# A nanobody at the methionine loop of a c-type cytochrome

A methionine, flanked by a valine on one side and two prolines on the other, marks a loop in the target, a c-type cytochrome from Pseudomonadota. The binder is a 117-residue nanobody, numbered sequentially rather than by an antibody scheme.

Target sequence: MRFALGAAVLIVVSGRLLASDADGQAALELGKDVFTSLAEPRCSVCHTLADAGAAGKVGPSLDEQQPTEDDVKLSIMEGGGVMPPYAGILTPEQIDAVAKYVSSVAGKTQ

Starting binder: QVQLVESGGGLVQPGGSLRLSCAASRSTISGLLVGWYRQAPGKERESVASHWDPFRSNYADSVKGRFTISRDNAKNTVYLQMNSLKPEDTAVYYCTTLDLELVELSWGQGTQVTVSS

A model of the two together, with the target as the first chain:
């Protein structure tokens, strides 16, 4: 008596199809988390960025400025005016993530 | 809502020194952003110095090496030490801190600094 090996491998389709999107999405999710929560002070207290639900007016509106990723990264690292320099406070990964997030969502209506 | 009152302004000769004070009340400044801005006649208000623990202090390029921001959290007071003053430092100086309720900077009334021979 022999069981037929119908190995119906239940293929969960989600894993491979989204691998490159998942890496990009994880970076954007981390960037948003840095912007709203993980940075201290939080970026959202001082800046307007509609995607993050941020309406801070201490610093410039990022939706109006629409900075490049490199501009955001430099500003976060060095600070300026009342913006503190986060170099050595946030990790390089956190700085890269929030720079990618801000530059990708600034000025976009959802 | 924090209330800020600046003092220590006055008339000074070029090369002189002044120390500005900013007394805060109704809320602590401990752990908050503090700063000094100035506005010269006919000009926009500009940042002079700012500090937010544990970050290093920021200074406008025109005042680096001459001005020092400091704070005494126990006295709820912010200071600006101004050395080697120049005529172009003439302005009204405003103390500021981040007001967490309004999500905006709170401002004092200002103190006049005049650098003239």
């Amino acid at each position: 008596m022999r069981f037929a090996l119908g190995a119906a491998v239940l293929i969960v389709v989600s894993g491979r199809l989204l691998a490159s999107d998942a890496d990009g999405q994880a970076a954007l999710e981390l960037g948003k988390d840095v912007f709203t929560s993980l940075a201290e002070p939080r970026c959202s207290v001082c800046h307007t960025l509609a995607d993050a639900g941020a309406a801070g007016k201490v610093g410039p509106s990022l939706d109006e400025q629409q900075p490049t990723e490199d501009d955001v990264k430099l500003s976060i690292m060095e600070g300026g005016g009342v913006m503190p320099p986060y170099a050595g406070i946030l990790t390089p990964e956190q700085i890269d993530a929030v720079a990618k997030y801000v530059s990708s969502v600034a000025g976009k209506t959802q | 809502q924090v209330q800020l009152v600046e003092s220590g302004g006055g008339l000074v000769q070029p090369g002189g020194s002044l120390r500005l004070s900013c007394a805060a009340s109704r809320s602590t400044i401990s752990g908050l952003l503090v700063g000094w801005y100035r506005q010269a006649p006919g000009k926009e208000r500009e940042s002079v110095a700012s500090h937010w623990d544990p970050f290093r202090s920021n200074y406008a390029d025109s005042v680096k090496g001459r001005f020092t921001i400091s704070r005494d959290n126990a006295k709820n007071t912010v200071y600006l030490q101004m050395n080697s003053l120049k005529p172009e430092d003439t302005a009204v100086y405003y103390c500021t801190t981040l007001d967490l309720e309004l999500v905006e900077l709170s401002w004092g009334q200002g103190t006049q600094v005049t650098v003239s021979s």

Every structure and every effect on binding described here comes from computation, not experiment. Each variant is compared with the parent sequence, the best design up to that point. All substitutions are in the binder.

## 1. S50D and E104A

S50, in CDR2, hydrogen-bonds to the backbone of target G81, while E104, in CDR3, grazes target V58. For binding, the pair is predicted to be very harmful. No reliable pose emerges. Aspartate may be a poor partner for that backbone, but neither substitution is tested alone.

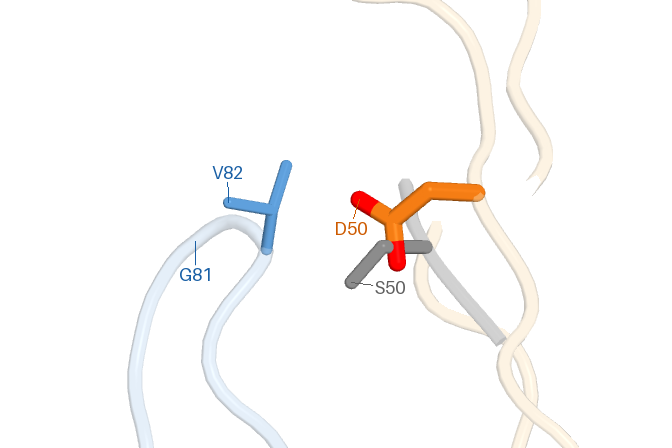
S50D beside target G81 and V82, with the old side chain gray, the new one orange and target residues blue. These views use one predicted model apiece and draw its polar contacts as dashes; a bond that most other predictions lack is treated as absent in the text.

## 2. S30A

S30, in CDR1, has no steady contact with the target. The S30A form is predicted to grip about as tightly as the parent, which stays in place. Alanine also makes no lasting contact, suggesting that this position lies outside the interface.

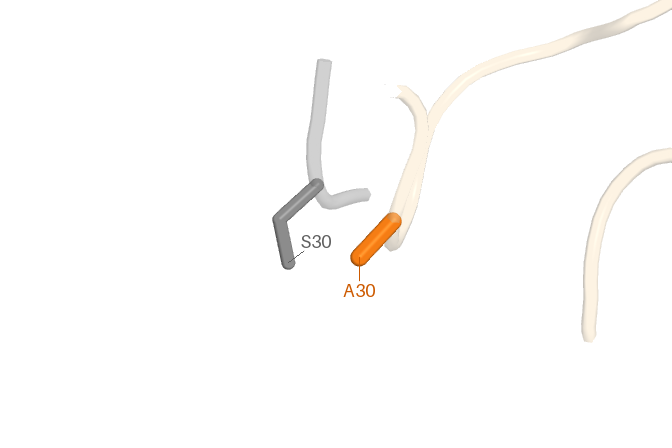
S30A, with no target residue near enough to draw.

## 3. S57T

S57, in CDR2, likewise lacks a stable partner on the target. With S57T, predicted binding drops sharply, and the complex cannot be placed with confidence. The contacts offer no explanation, though a branched side chain might disturb the loop.

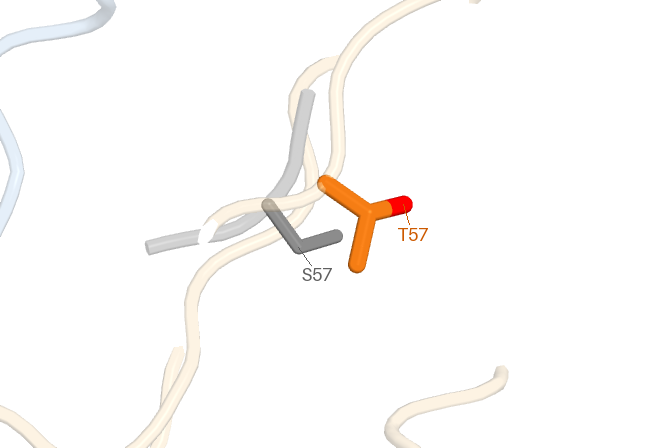
S57T, with no target residue within drawing range.

## 4. S50H, W52V and L105I

S50 bonds to the target G81 backbone, W52 rests against target P41 and P84, and L105 meets target V58. Together the substitutions are predicted to do great harm. The pose becomes uncertain, perhaps because three contact points are reshaped at once.

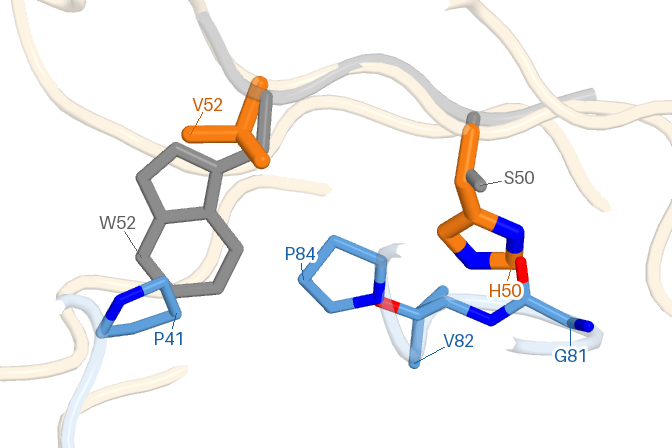
S50H and W52V laid onto the parent's pose, with target P41, G81, V82 and P84.

## 5. W52F, L100I and V103G

W52 lies against target P41 and P84, L100 has no steady contact, and V103 touches target V45. This form is predicted to grip more tightly and becomes the parent.

F52 keeps P41, I100 reaches target E40 and P41, and G103 only skims target V45 and V58. The new packing at position 100 may outweigh the lost contacts and a closer approach of binder E101 to the like-charged E40, but credit belongs to the group.

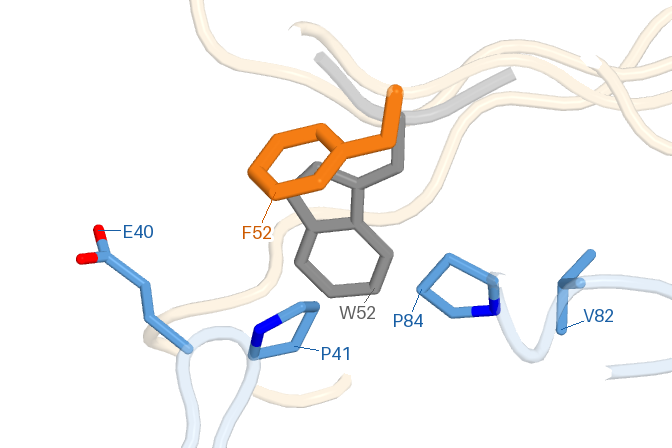
W52F with target E40, P41, V82 and P84.

## 6. L98V

L98, in CDR3, sits against target V58. With L98V, predicted binding goes up, and the substitution is carried forward. V98 touches both V58 and target V82, although binder L105 loosens its hold on V58. The shorter, branched side chain seems to fit better between the two valines.

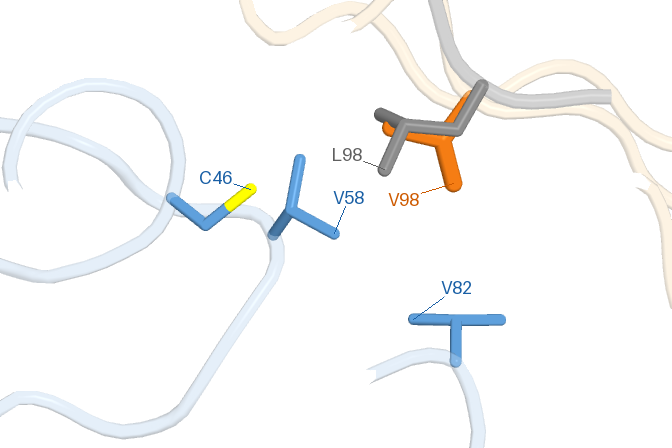
L98V with target C46, V58 and V82.

## 7. S50G, F52L and V98P

S50 bonds to the target G81 backbone, F52 contacts target P41, and V98 spans target V58 and V82. The combination is predicted to be inconsequential and is not kept.

The pose shifts: G50 barely reaches G81, L52 meets target P84, and P98 retains both valines. Binder F55 loses its proline contacts, while binder R56 gains target P85 and a hydrogen bond to the target E40 backbone. Gains and losses appear to cancel.

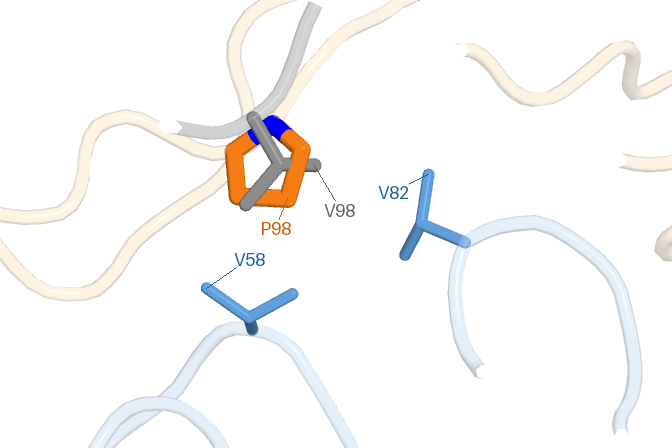
V98P with target V58 and V82.

## 8. S50D, F55S and I100N

S50 holds its bond to target G81, F55 covers target P41, P84, P85, Y86 and I89, and I100 leans on P41. This form is predicted to grip far less tightly.

In a shifted pose, D50 lies against target V82, S55 has no steady contact, and N100 moves to target V45. Polar groups beside two valines are a plausible cost, as is binder V98 losing V82.

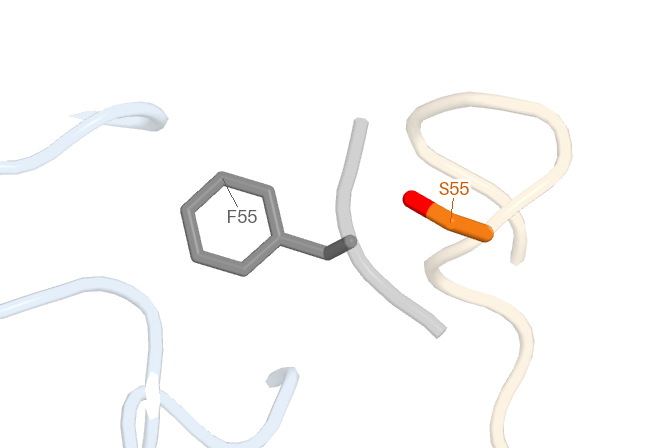
F55S, with the parent laid onto the new pose and no target residue near enough to draw.

## 9. L33F and S50G

L33, in CDR1, touches target V82, and S50 bonds to target G81. Predicted binding goes down. F33 spreads over target P41, V82 and P84, but G50 lacks the hydrogen bond and binder Y37 slips from V82 to G81. The added contacts evidently do not repay the losses.

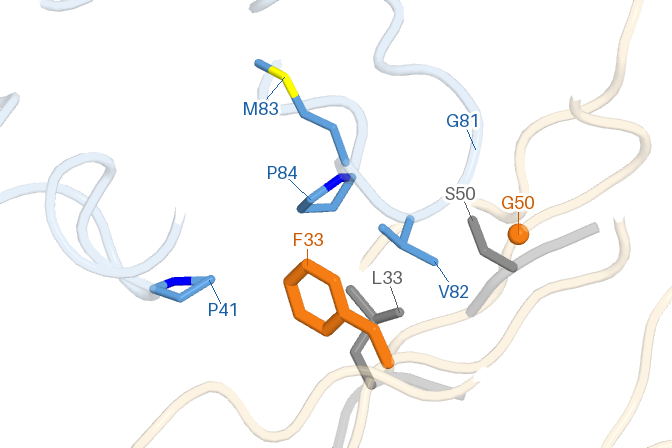
L33F and S50G with target P41, G81, V82, M83 and P84.

## 10. D99E

D99, in CDR3, only brushes target V45. Lengthening it to glutamate is predicted to be very harmful. E99 has no steady contact, binder V98 loses target V82, and binder I100 moves from target P41 to V45. Aspartate may help position its two hydrophobic neighbors.

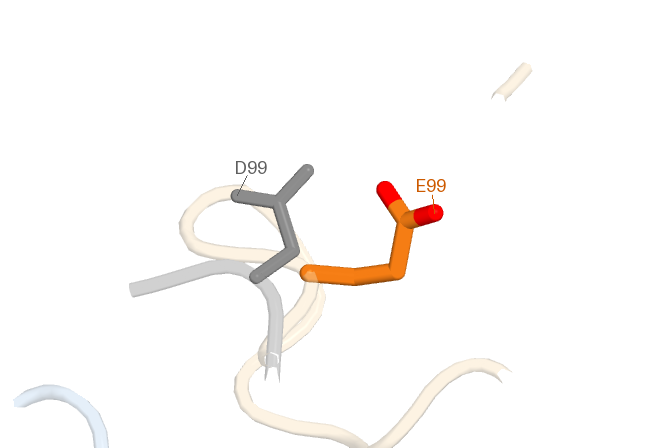
D99E, with no target residue close enough to show.

## 11. I100L and G103V

I100 contacts target P41, and G103 skims target V45 and V58. With both starting residues restored, the binder is predicted to grip far less tightly, and no dependable pose is found. At least one of the two CDR3 changes from variant 5 thus appears to matter in this parent.

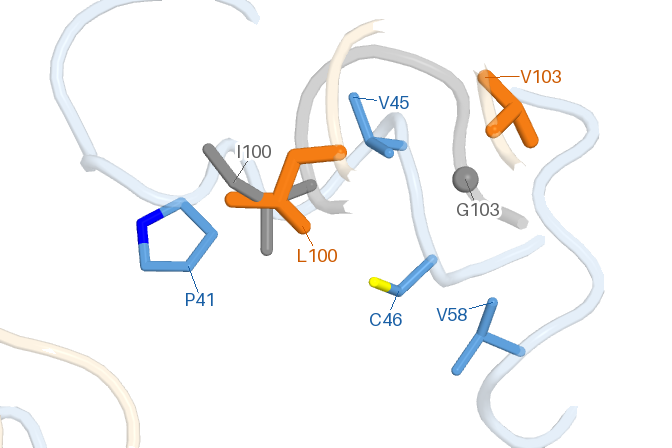
I100L and G103V laid onto the parent's pose, with target P41, V45, C46 and V58.

## 12. F55T

F55 covers target P41, P84, P85, Y86 and I89. With F55T, predicted binding stays about level, and the parent is retained. T55 makes no steady contact, but binder F52 leaves P41 for target V82, M83 and P84. One aromatic ring may be compensating for the loss of another.

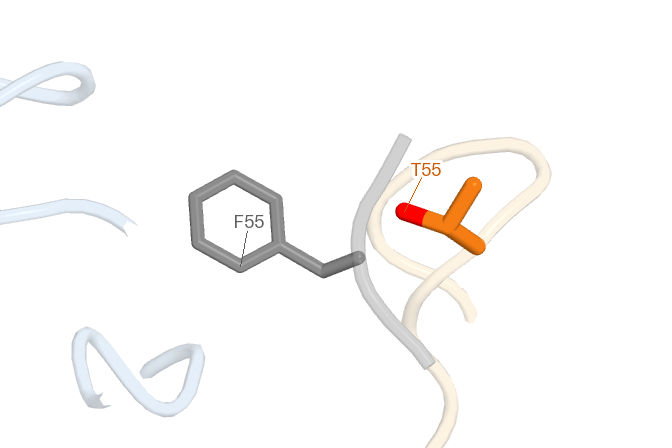
F55T, with the parent laid onto the new pose and no target residue in range.

## 13. N58H

In the current parent, binder N58 hydrogen-bonds to the backbone of target E78. For binding, N58H is predicted to be harmful. H58 rests against target G80 without that bond, perhaps because a rigid ring cannot aim its donor at the backbone.

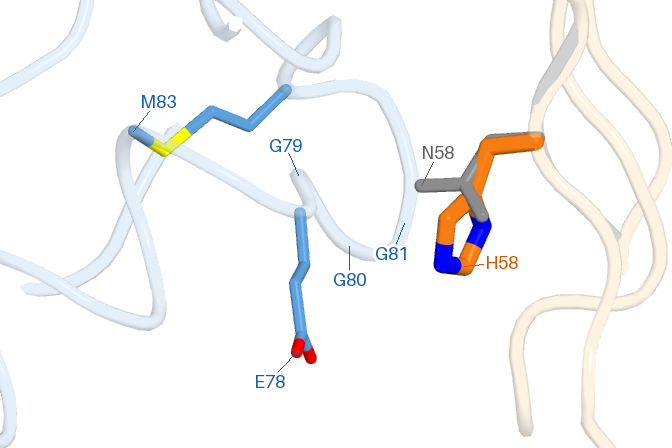
N58H with target E78, G79, G80, G81 and M83.

## 14. S50V, I100R and L105V

S50 bonds to target G81, I100 contacts target P41, and L105 grazes target V58. This form is predicted to grip much less tightly, and its placement is unreliable. Losing a hydroxyl or bringing a long, charged side chain to the proline could each contribute.

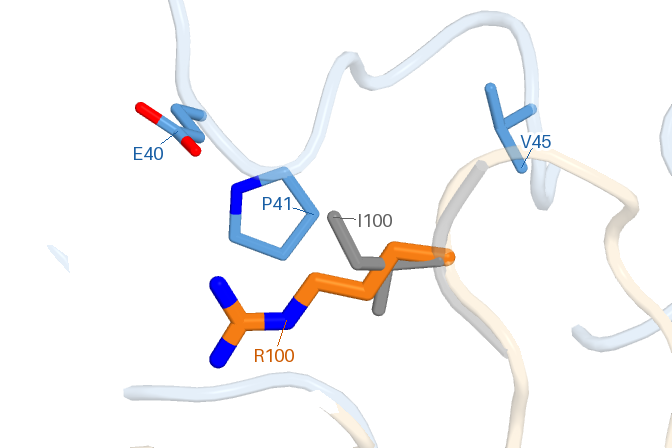
I100R laid onto the parent's pose, with target E40, P41 and V45.

## 15. L33I and N58K

L33 touches target V82, and N58 bonds to the target E78 backbone. Predicted binding goes up, and both substitutions enter the parent.

I33 and K58 preserve those contacts. Binder F52 moves from target P41 onto V82, M83 and P84, while binder F55 releases P41 and P84. This repacking, or lysine's flexible reach and positive charge near a glutamate, may explain the gain; neither substitution is isolated.

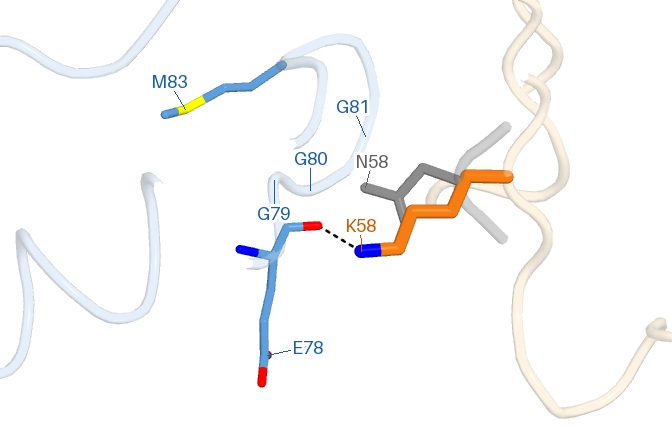
N58K with target E78, G79, G80, G81 and M83.

## 16. R56F

R56, in CDR2, now hydrogen-bonds to the backbone of target P85. R56F is predicted to be very harmful. F56 lies against target P84 and P85, and binder F52 retreats from V82, M83 and P84 to target P41. A phenyl ring suits proline but cannot donate a hydrogen bond, which probably matters more here.

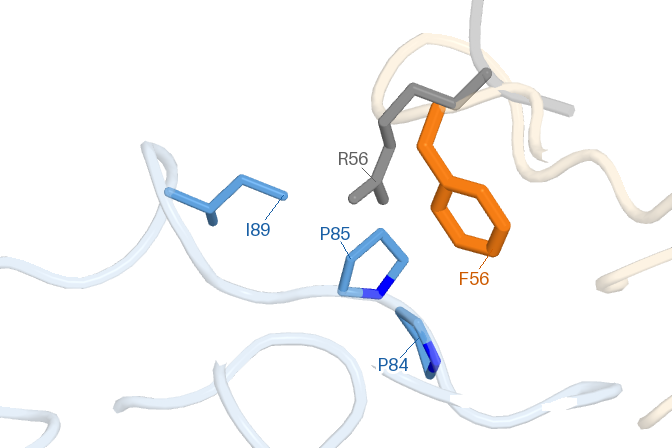
R56F with target P84, P85 and I89.

## 17. S50G, R56H and E101D

S50 and R56 bond to the backbone at target G81 and P85, respectively, while E101 brushes target R42. This form is predicted to grip less tightly. G50 barely meets G81, H56 has no steady contact, and D101 stays marginal. The two missing hydrogen bonds are the likely cost.

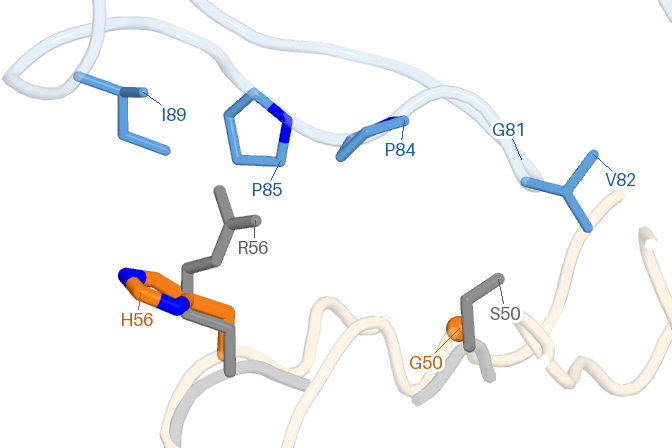
R56H and S50G with target G81, V82, P84, P85 and I89.

## 18. R56H and T96D

R56 bonds to target P85, and T96 lightly touches target V82. Predicted binding falls steeply. H56 again finds no stable partner, and D96 remains at the edge of V82. A carboxylate near this hydrophobic residue may compound the lost bond.

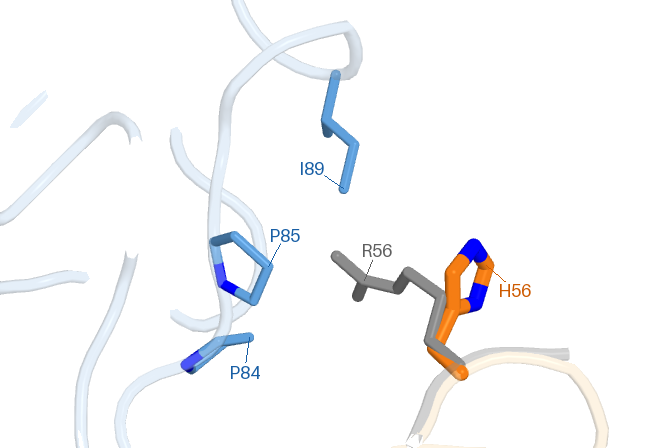
R56H with target P84, P85 and I89.

## 19. F52Y, R56S and E104F

F52 lies along target V82, M83, P84 and P85, R56 bonds to the P85 backbone, and E104 grazes target V58. The set is predicted to be very harmful.

Y52 turns to target P41 and hydrogen-bonds to target E40, S56 has no steady contact, and F104 stays peripheral. Binder F55 gains target P84, P85 and I89, apparently too little to replace the arginine's bond and the packing of F52.

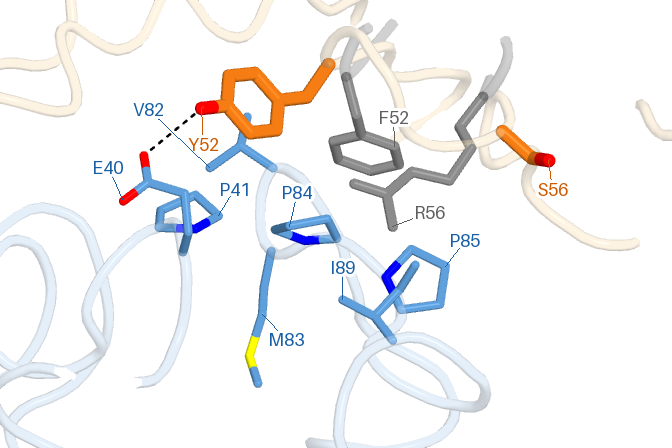
F52Y and R56S with target E40, P41, V82, M83, P84, P85 and I89.

## What this target asks of a binder

The best design is variant 15, which carries L33I, W52F, N58K, L98V, L100I and V103G. It is predicted to bind far better than the starting nanobody, with a confidently modelled interface.

Final binder: QVQLVESGGGLVQPGGSLRLSCAASRSTISGLIVGWYRQAPGKERESVASHFDPFRSKYADSVKGRFTISRDNAKNTVYLQMNSLKPEDTAVYYCTTVDIELGELSWGQGTQVTVSS

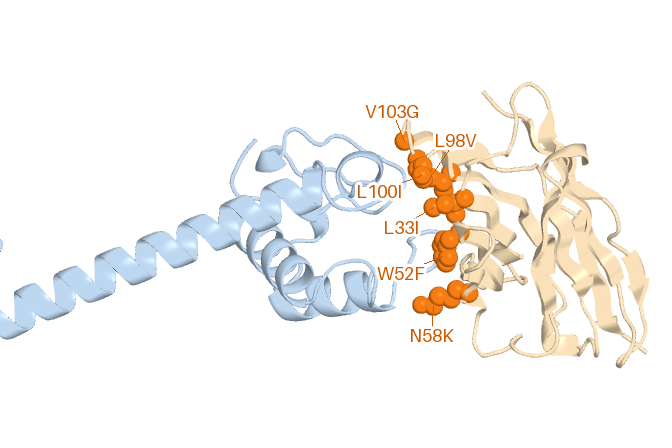
The final complex, with the target pale blue, the binder pale orange and side chains that differ from the start as orange spheres.

The predictions favor hydrophobic side chains of moderate size around target V82. Binder I33 touches it, V98 bridges it to target V58, and F52 runs from it to target P85. Binder I100 covers target P41, and L105 adds contact with V58. The aromatic ring at binder position 55 appears dispensable.

They also favor hydrogen bonds to the loop's exposed backbone: binder Y37 to target V82, S50 to G81, R56 to P85 and K58 to E78. Every replacement of R56 accompanies weaker predicted binding, and no variant that replaces S50 improves on its parent, though that position never changes alone.

The predictions argue against trading these bonds for ring contacts, placing acidic groups beside target V82, or reverting I100 and G103 together. Binder S57 and D99 also seem best left alone, since even conservative substitutions there are predicted to be costly despite little direct contact.